# Reading a nanobody interface with an archaeal PRC-barrel protein

Target, an archaeal PRC-barrel domain-containing protein: MLNTKNLNSVQGLSVYTDAGEFFGIIEEAILHTNKVDSWKVKATTRSYLSRAMPGAKGVILPHHHIKAIGDVVIISRAAAPIMTEE

Starting nanobody: QVQLVESGGGLVQPGGSLRLSCAASGSTSSINIMGWYRQAPGKQRELVAHITPYGSAEYADSVKGRFTISRDNAKNTVYLQMNSLKPEDTAVYYCNESPLGVFFDSGLGGLGYGSWGQGTQVTVSS

This is the structural model for those sequences.
């Protein structure tokens, strides 16, 4: 059964890594020609991204790194910046 | 870890052209964002262009219409075609490869977090 999502319903969803880490919030889709290319994901104060890259405002997330879109968005942990702190 | 090797830099007269190449070694390079940055003496490193795995490209305003970024995913290589070169384009050009494009202000490219090449010198002078 196909899961169909409107872009408006994906905007604002929380992004988690497949290890369960809160990564950020979907801000908007980026289209290229006739398809979704990537997603703009904003960092928050508690997000993985803010801890891994202090001062980061967000990321451009190529669509290929998304594993699932449901009530939340799941990305591969391998795509996330490596933590430099314990 | 991805290894990046830039080539194609050199000395060129104003109005001339150069094509930079960056070969990446690594199994994940074809799904990552590739980019070119440059650093002129006494200045901060700045984004020149980057390209997503799907071909979406973004350029610094100072190079729009003159530079073209492209990629060949089968060869894990990214290219920067630089036309209509100006003395202001003189810099060391660095290749970058990152899974995501991290930014630190409202949409301008920031420093990548992944792998960097050693750089290739581009000098534009008469």
């Amino acid at each position: 059964m196909l899961n169909t999502k409107n872009l408006n319903s994906v905007q604002g969803l929380s992004v988690y890594t497949d290890a369960g880490e809160f990564f950020g919030i979907i801000e908007e889709a980026i289209l290229h020609t006739n398809k979704v290319d990537s997603w703009k994901v904003k960092a928050t104060t508690r997000s993985y991204l803010s801890r891994a890259m202090p001062g980061a405002k967000g990321v451009i997330l190529p669509h290929h790194h998304i594993k699932a879109i449901g009530d939340v968005v799941i990305i591969s942990r391998a795509a996330a910046p490596i933590m430099t702190e314990e | 870890q991805v290894q990046l090797v830039e080539s194609g830099g050199g000395l060129v007269q104003p109005g001339g052209s150069l094509r930079l190449s960056c070969a990446a070694s690594g199994s994940t390079s074809s799904i990552n964002i590739m980019g070119w940055y440059r650093q002129a003496p006494g200045k901060q490193r700045e984004l020149v262009a980057h390209i997503t795995p799907y071909g979406s490209a973004e350029y610094a305003d100072s190079v729009k219409g003159r530079f073209t970024i492209s990629r060949d995913n089968a060869k894990n290589t990214v290219y920067l075609q630089m036309n209509s070169l100006k003395p202001e384009d003189t810099a060391v050009y660095y290749c970058n490869e990152s899974p995501l494009g991290v930014f630190f202000d409202s949409g301008l490219g920031g420093l990548g977090y992944g792998s960097w090449g050693q750089g290739t010198q581009v000098t534009v002078s008469s």

The site centers on a target strand running from Lys57 to Pro62, whose backbone pairs with the binder's CDR3 loop. CDR3 also reaches the target's Met53, Ala79 and Pro81, while CDR1 meets the helical His64 and His65, and CDR2 lies against Asp37. Residues are numbered sequentially along each chain, without an antibody numbering scheme.

Every structure and binding outcome here is a prediction drawn from a modeled interface, with nothing measured. Each design is built on the best one so far, called the incumbent, and compared with it. Substitutions are always in the binder.

## Design 1

Ile33 to Glu in CDR1 comes with Tyr54 to Gly in CDR2. The isoleucine rests on target Pro62, and the tyrosine on target Asp37 and His64. The variant is predicted to bind far less tightly than the starting nanobody. It cannot be placed reliably, so its contacts are unknown. Putting a charge against proline and removing an aromatic ring are both plausible costs.

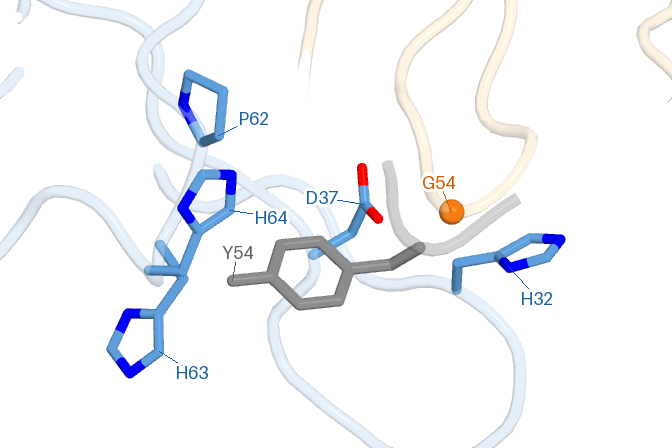
Tyr54 to Gly near target Asp37 and His64, with the old side chain gray, the new residue orange and target residues blue. Each close-up shows one of several predicted models, with close polar atoms joined by dashes; the description keeps to bonds found in a majority of the models.

## Design 2

Phe103 to Ile and Phe104 to Thr alter CDR3. Phe103 lies against target Lys40 and Gly58 through Ile60, and Phe104 against target Met53, Gly55 and Ala56. The modeled interaction gains strength, making this the incumbent.

Ile103 keeps the same partners, including backbone hydrogen bonds to target Lys57 and Gly58, while Thr104 only grazes the surface. Binder Asp105 gains a salt bridge to target Lys57, and binder Leu111 settles on target Met53. Both new residues are beta-branched, which may favor an extended backbone, but their contributions cannot be separated.

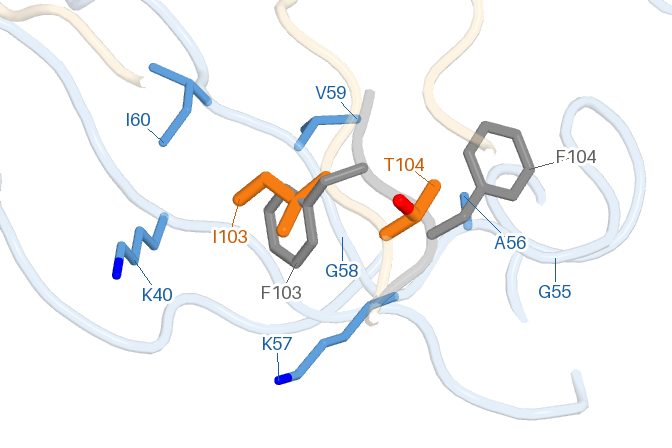
Phe103 to Ile and Phe104 to Thr beside target Lys40 and Gly55 through Ile60.

## Design 3

Ile31 to Met changes a CDR1 residue touching target His64 and His65. The prediction places it about level with the incumbent, which stays. Met31 touches His64 and meets His65 through a backbone hydrogen bond. The longer, more flexible side chain appears to add little.

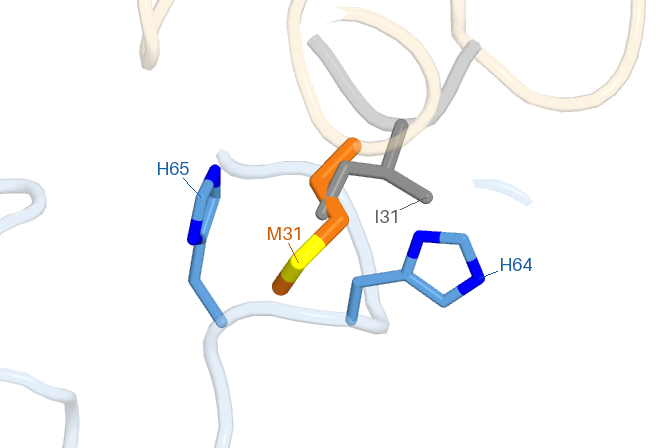
Ile31 to Met beside target His64 and His65.

## Design 4

Pro99 to Leu and Tyr113 to Trp sit toward opposite ends of CDR3. Pro99 contacts target His65 and Ala79; Tyr113 touches target Pro81 and hydrogen-bonds to the Ala79 backbone. The computed result is a loss of binding.

Leu99 keeps only Ala79. Trp113 covers target Met53 and Pro81 without the hydrogen bond, and binder Leu111 leaves Met53. The larger ring may not repay the contacts given up at the two positions.

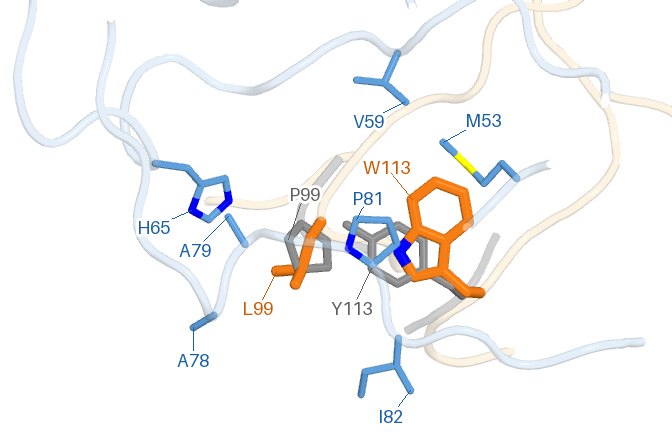
Pro99 to Leu and Tyr113 to Trp among target Met53, His65, Ala79 and Pro81.

## Design 5

Ile31 to Val shortens the residue beside target His64 and His65, while Gly101 to Thr adds a side chain where CDR3 pairs with the backbone of target Ile60. This variant is expected to bind more tightly and becomes the incumbent.

Val31 touches His64 and makes a backbone hydrogen bond to His65, and Thr101 preserves the pairing. Binder Tyr54 gains a hydrogen bond to His64, though binder Pro99 loses its bond to His65. Threonine may hold a strand shape better than flexible glycine, but either substitution could supply the gain.

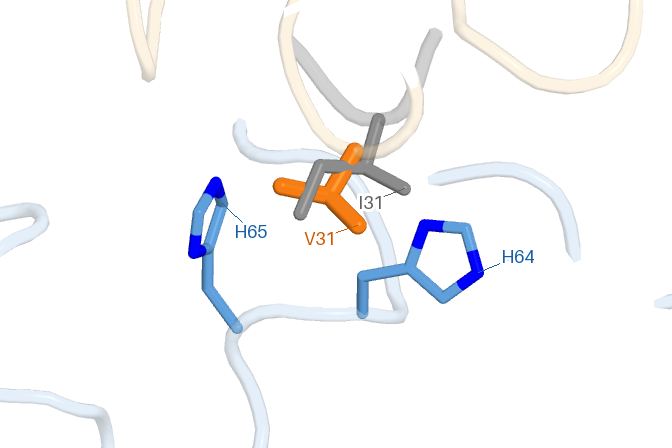
Ile31 to Val beside target His64 and His65.

## Design 6

Pro53 to Gly and Tyr54 to Ser change neighbors in CDR2. The proline sits on target Pro62, while the tyrosine side chain contacts target Asp37 and His64. The predicted interaction loses strength against the incumbent.

Gly53 has no stable contact. Ser54 keeps a backbone hydrogen bond to target His32 and bonds to Asp37, but misses His64. A new polar contact probably cannot offset reduced packing and a looser loop.

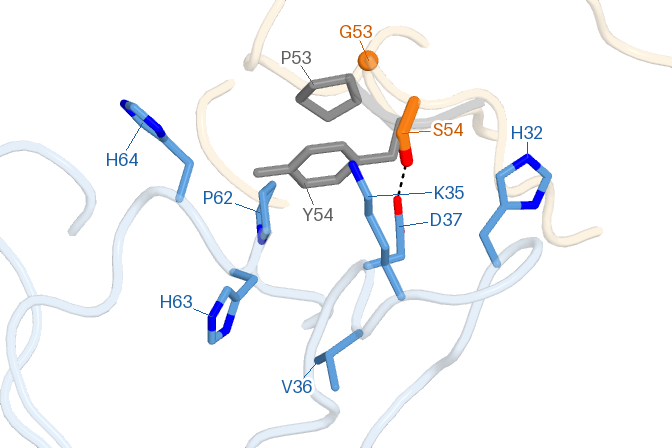
Pro53 to Gly and Tyr54 to Ser near target His32, Asp37, Pro62 and His64.

## Design 7

Ile33 to Val shortens by one carbon a side chain spanning target Ile60 and Pro62. Its computed binding falls below the incumbent's. Val33 reaches only Pro62. Because this substitution stands alone, it suggests that the hydrophobic reach to Ile60 matters.

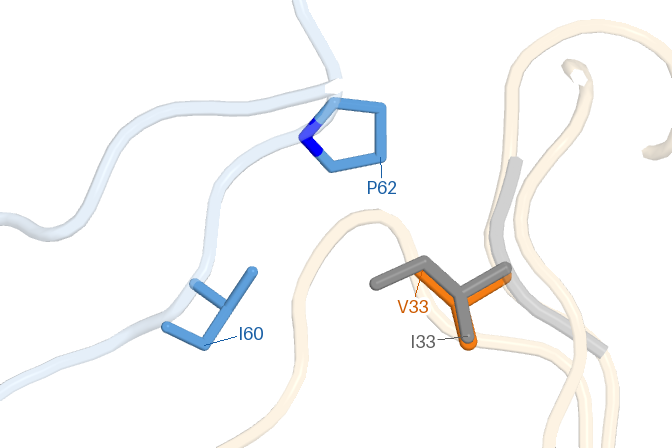
Ile33 to Val beside target Ile60 and Pro62.

## Design 8

Val31 to Tyr and Leu111 to Phe introduce two aromatic rings. Val31 contacts target His64 and His65, and Leu111, in CDR3, rests on target Met53 and Ala56. The prediction is essentially no change in binding, so the incumbent stays.

Tyr31 keeps valine's contacts, whereas Phe111 only brushes Met53. Neither ring seems to find additional surface to cover.

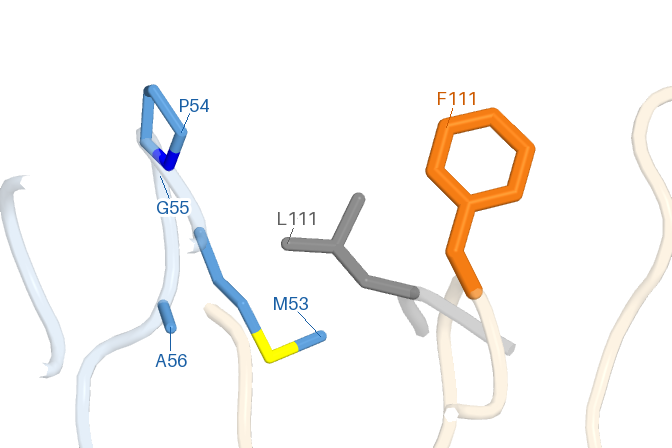
Leu111 to Phe near target Met53 through Ala56.

## Design 9

Leu100 to Gln and Leu108 to Ser make CDR3 more polar. Leu100 lies against target Val59 and Pro81, while Leu108 skims target Ile60. The variant is predicted to bind far less tightly than the incumbent.

Gln100 keeps the same neighbors, and Ser108 has no lasting contact. An amide gives up water to sit among nonpolar groups and gets little back, a likely cost here, although the serine may also contribute.

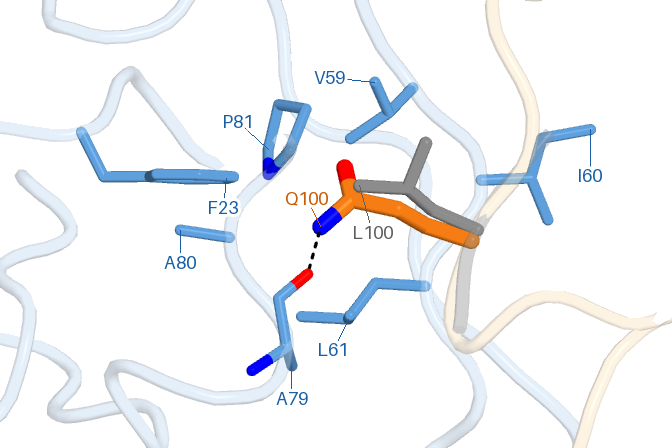
Leu100 to Gln among target Phe23, Val59, Leu61 and Pro81.

## Design 10

Ile103 to Leu swaps isomers against target Lys40 and Gly58 through Ile60. The modeled interaction is weaker than the incumbent's.

Leu103 keeps every partner and its backbone bonds, so the local contacts do not explain the result. Elsewhere, binder Tyr54 leaves target His64. A preference for beta-branching in this paired segment would fit both this result and the earlier replacement of phenylalanine.

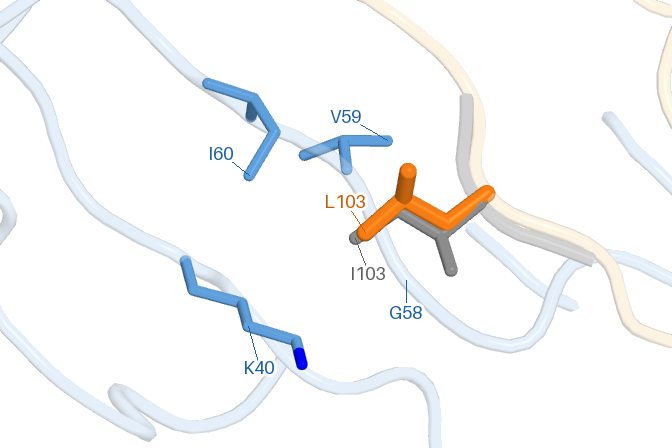
Ile103 to Leu against target Lys40, Gly58, Val59 and Ile60.

## Design 11

Thr52 to Arg changes a CDR2 residue hydrogen-bonded to target Asp37, and Thr101 to Ser changes the backbone partner of target Ile60. Predicted binding ranks below the incumbent's.

Arg52 forms a salt bridge with Asp37, and Ser101 keeps the pairing. A new salt bridge thus guarantees nothing: arginine may fit awkwardly here, or serine may support the strand less well.

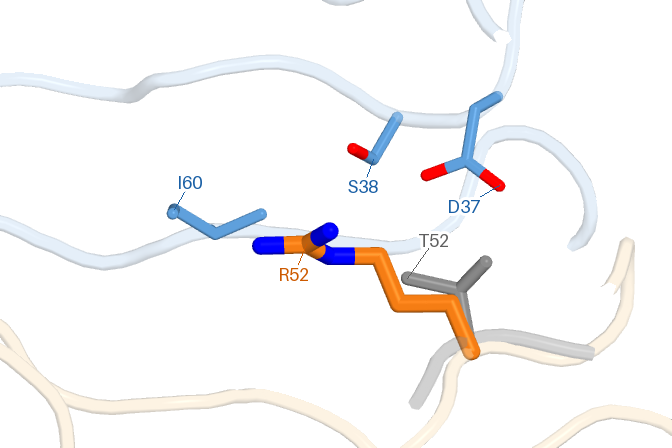
Thr52 to Arg near target Asp37, Ser38 and Ile60.

## Design 12

Ile33 to Ala comes with Asp105 to Phe. Ile33 touches target Ile60 and Pro62, and Asp105, in CDR3, forms a salt bridge with target Lys57. The computed outcome is a large loss of binding. No dependable bound structure emerges, so lost hydrophobic reach and lost charge pairing remain only plausible causes.

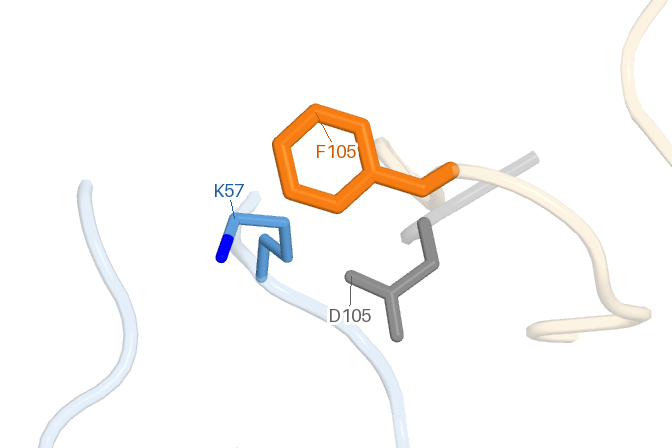
Asp105 to Phe near target Lys57.

## Design 13

Val31 to Glu places a charge beside target His64 and His65, and Leu108 to Tyr enlarges a residue in light contact with target Ile60. The variant is expected to bind less tightly than the incumbent.

Glu31 keeps His64 but loses the backbone bond to His65, while Tyr108 now rests on Ile60. Since position 31 has accepted several uncharged residues, the carboxylate is a reasonable suspect, though its effect is not isolated.

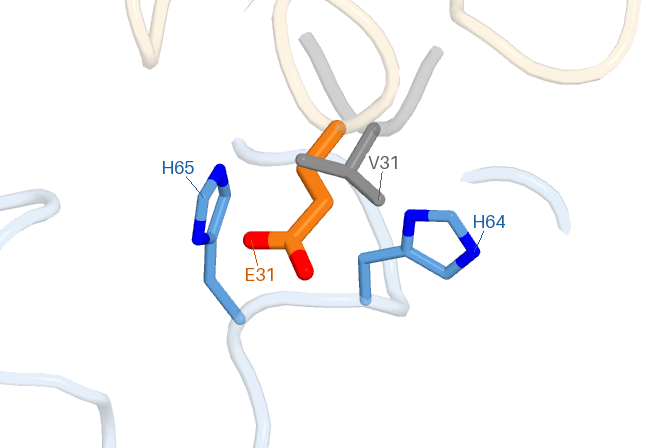
Val31 to Glu beside target His64 and His65.

## Design 14

Asn32 to Ile and Asp105 to Leu make two polar positions hydrophobic. Asn32, in CDR1, hydrogen-bonds to target His65, and Asp105 pairs with target Lys57. The modeled interaction is far weaker than the incumbent's.

Ile32 finds no stable partner, and Leu105 touches Lys57 without a salt bridge. Losing these polar interactions probably explains the drop, in unknown proportions.

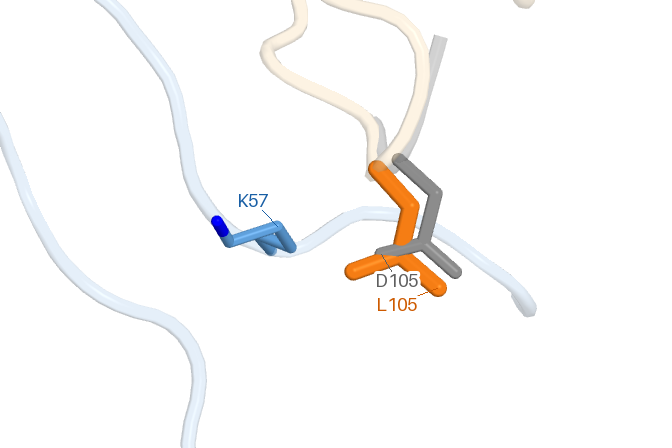
Asp105 to Leu beside target Lys57.

## Design 15

Thr52 to Ile and Thr104 to Ile each replace a hydroxyl with hydrocarbon. Thr52 hydrogen-bonds to target Asp37, while Thr104 grazes target Gly55 through Lys57. The prediction puts this design below the incumbent.

Ile52 touches Asp37 and target Pro62 without the hydrogen bond, and Ile104 remains peripheral. Binder Tyr54 also loses contact with Asp37. Together with the arginine variant, this suggests that position 52 suits a small hydrogen-bond donor.

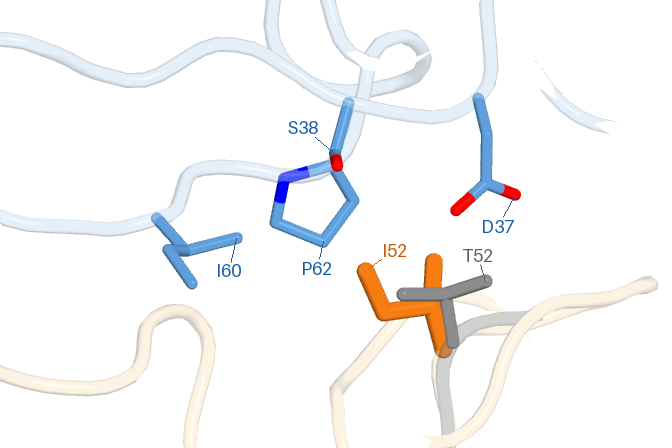
Thr52 to Ile near target Asp37, Ser38, Ile60 and Pro62.

## Design 16

Asp105 to Ile changes the salt-bridge partner of target Lys57, and Leu108 to Ile changes the residue skimming target Ile60. The predicted result is a large loss of binding, and the binder's placement is too uncertain to read contacts. Every replacement of Asp105 so far accompanies a steep predicted decline, which implicates the aspartate, although each comes with a second substitution.

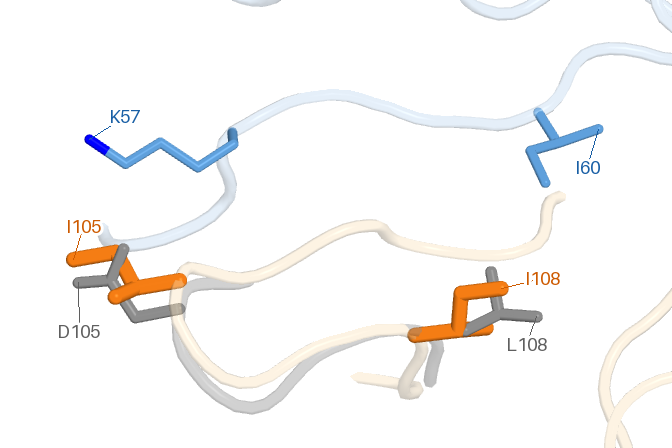
Asp105 to Ile and Leu108 to Ile near target Lys57 and Ile60.

## Design 17

Pro53 to Lys comes with Thr104 to Met. Pro53 rests on target Pro62, and Thr104 lightly touches target Gly55 through Lys57. The variant is expected to bind far less tightly than the incumbent.

Met104 settles against Gly55 and Ala56, but Lys53 holds no contact, and binder Asn32 and Tyr54 lose their bonds to target His65 and His64. As with glycine here, removing proline may cost both packing and loop shape.

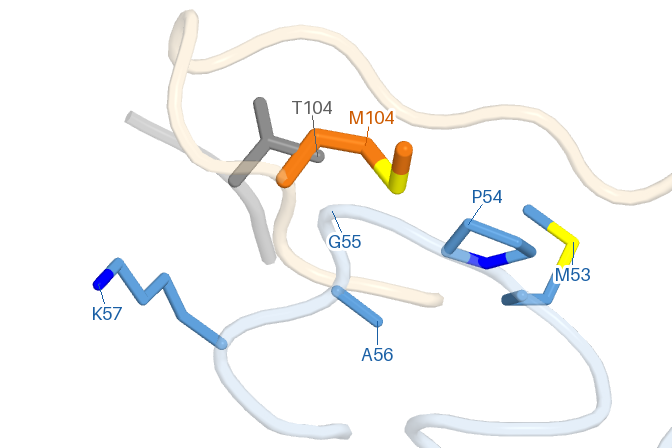
Thr104 to Met beside target Met53 through Lys57.

## Design 18

Ile33 to Met alters the side chain on target Ile60 and Pro62, while Thr101 to Ile alters the backbone partner of Ile60. The computed interaction loses strength against the incumbent.

Ile101 keeps the pairing, but Met33, like valine, touches only Pro62. Shape may therefore matter as much as length at position 33, though a cost from Ile101 cannot be excluded.

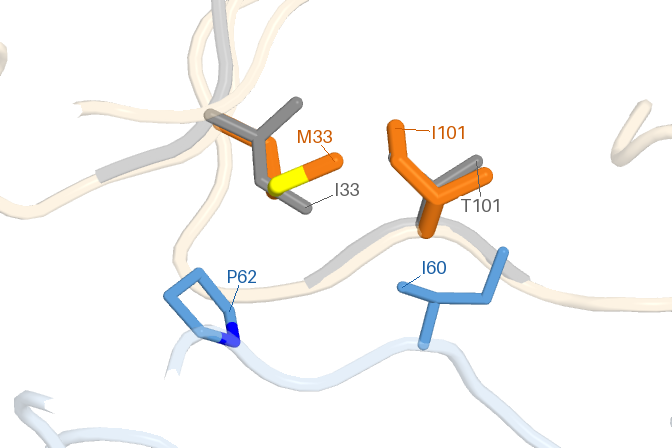
Ile33 to Met and Thr101 to Ile beside target Ile60 and Pro62.

## Design 19

Ser56 to Arg lengthens a CDR2 residue touching target His32 and Asp37. Predicted binding rises far above the incumbent's, and the substitution is kept.

Arg56 retains both neighbors and reaches target Ile30, although binder Tyr54 loses its hydrogen bond to target His64. The long side chain probably helps by covering more surface. Its positive charge may also suit Asp37, but no salt bridge is modeled.

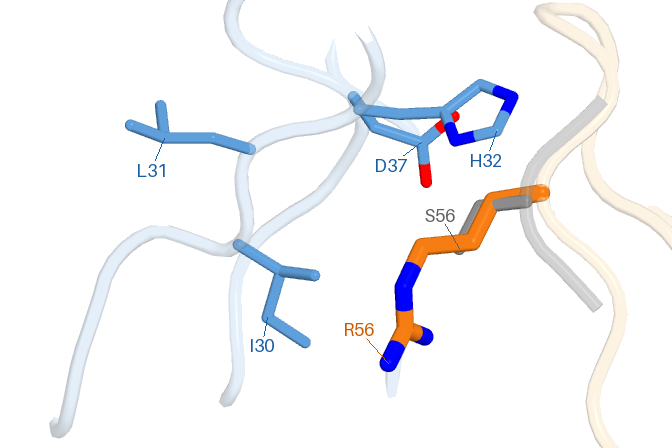
Ser56 to Arg against target Ile30, Leu31, His32 and Asp37.

## The final design

Design 19 is the best overall, with predicted binding far better than the starting nanobody's. It carries Ile31 to Val, Ser56 to Arg, Gly101 to Thr, Phe103 to Ile and Phe104 to Thr.

Final sequence: QVQLVESGGGLVQPGGSLRLSCAASGSTSSVNIMGWYRQAPGKQRELVAHITPYGRAEYADSVKGRFTISRDNAKNTVYLQMNSLKPEDTAVYYCNESPLTVITDSGLGGLGYGSWGQGTQVTVSS

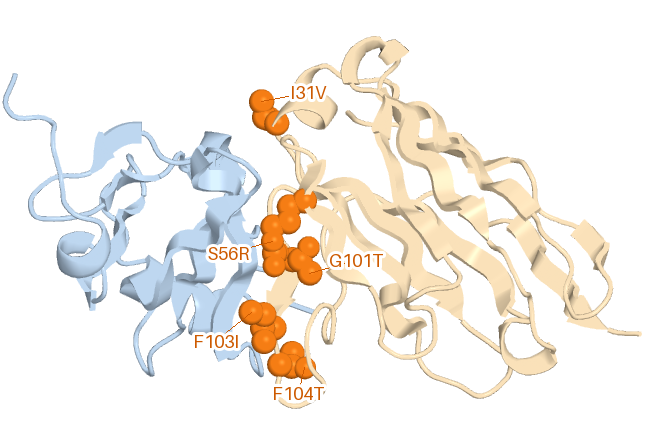
The whole final complex, with the target pale blue, the binder pale orange and side chains that differ from the start as orange spheres.

## What this target wants from a binder

The predictions favor a CDR3 that pairs its backbone with the target strand from Lys57 to Ile60, using beta-branched Thr101 and Ile103. They also favor nonpolar side chains that fit the nearby surface: binder Ile33 across target Ile60 and Pro62, binder Pro53 on Pro62, and binder Leu100 against target Val59 and Pro81. Binder Pro99 and Tyr113 fare better together than their larger replacements.

Around target Asp37, the favored binder residues are a small donor at 52, tyrosine at 54 and a long arginine at 56 that reaches target Ile30. Binder Asn32 and Asp105 appear worth keeping as polar partners for target His65 and Lys57, though the salt bridge to Lys57 is not among the final model's contacts. Binder position 31 accepts varied uncharged side chains, and 104 need not be large.

The predictions argue against placing polar groups on the nonpolar surface, trading hydrogen bonds or charge pairs for hydrocarbon, and assuming that similar hydrophobic residues are interchangeable. The preferences at binder positions 33, 56 and 103 rest on single substitutions; most others come from pairs and deserve more caution.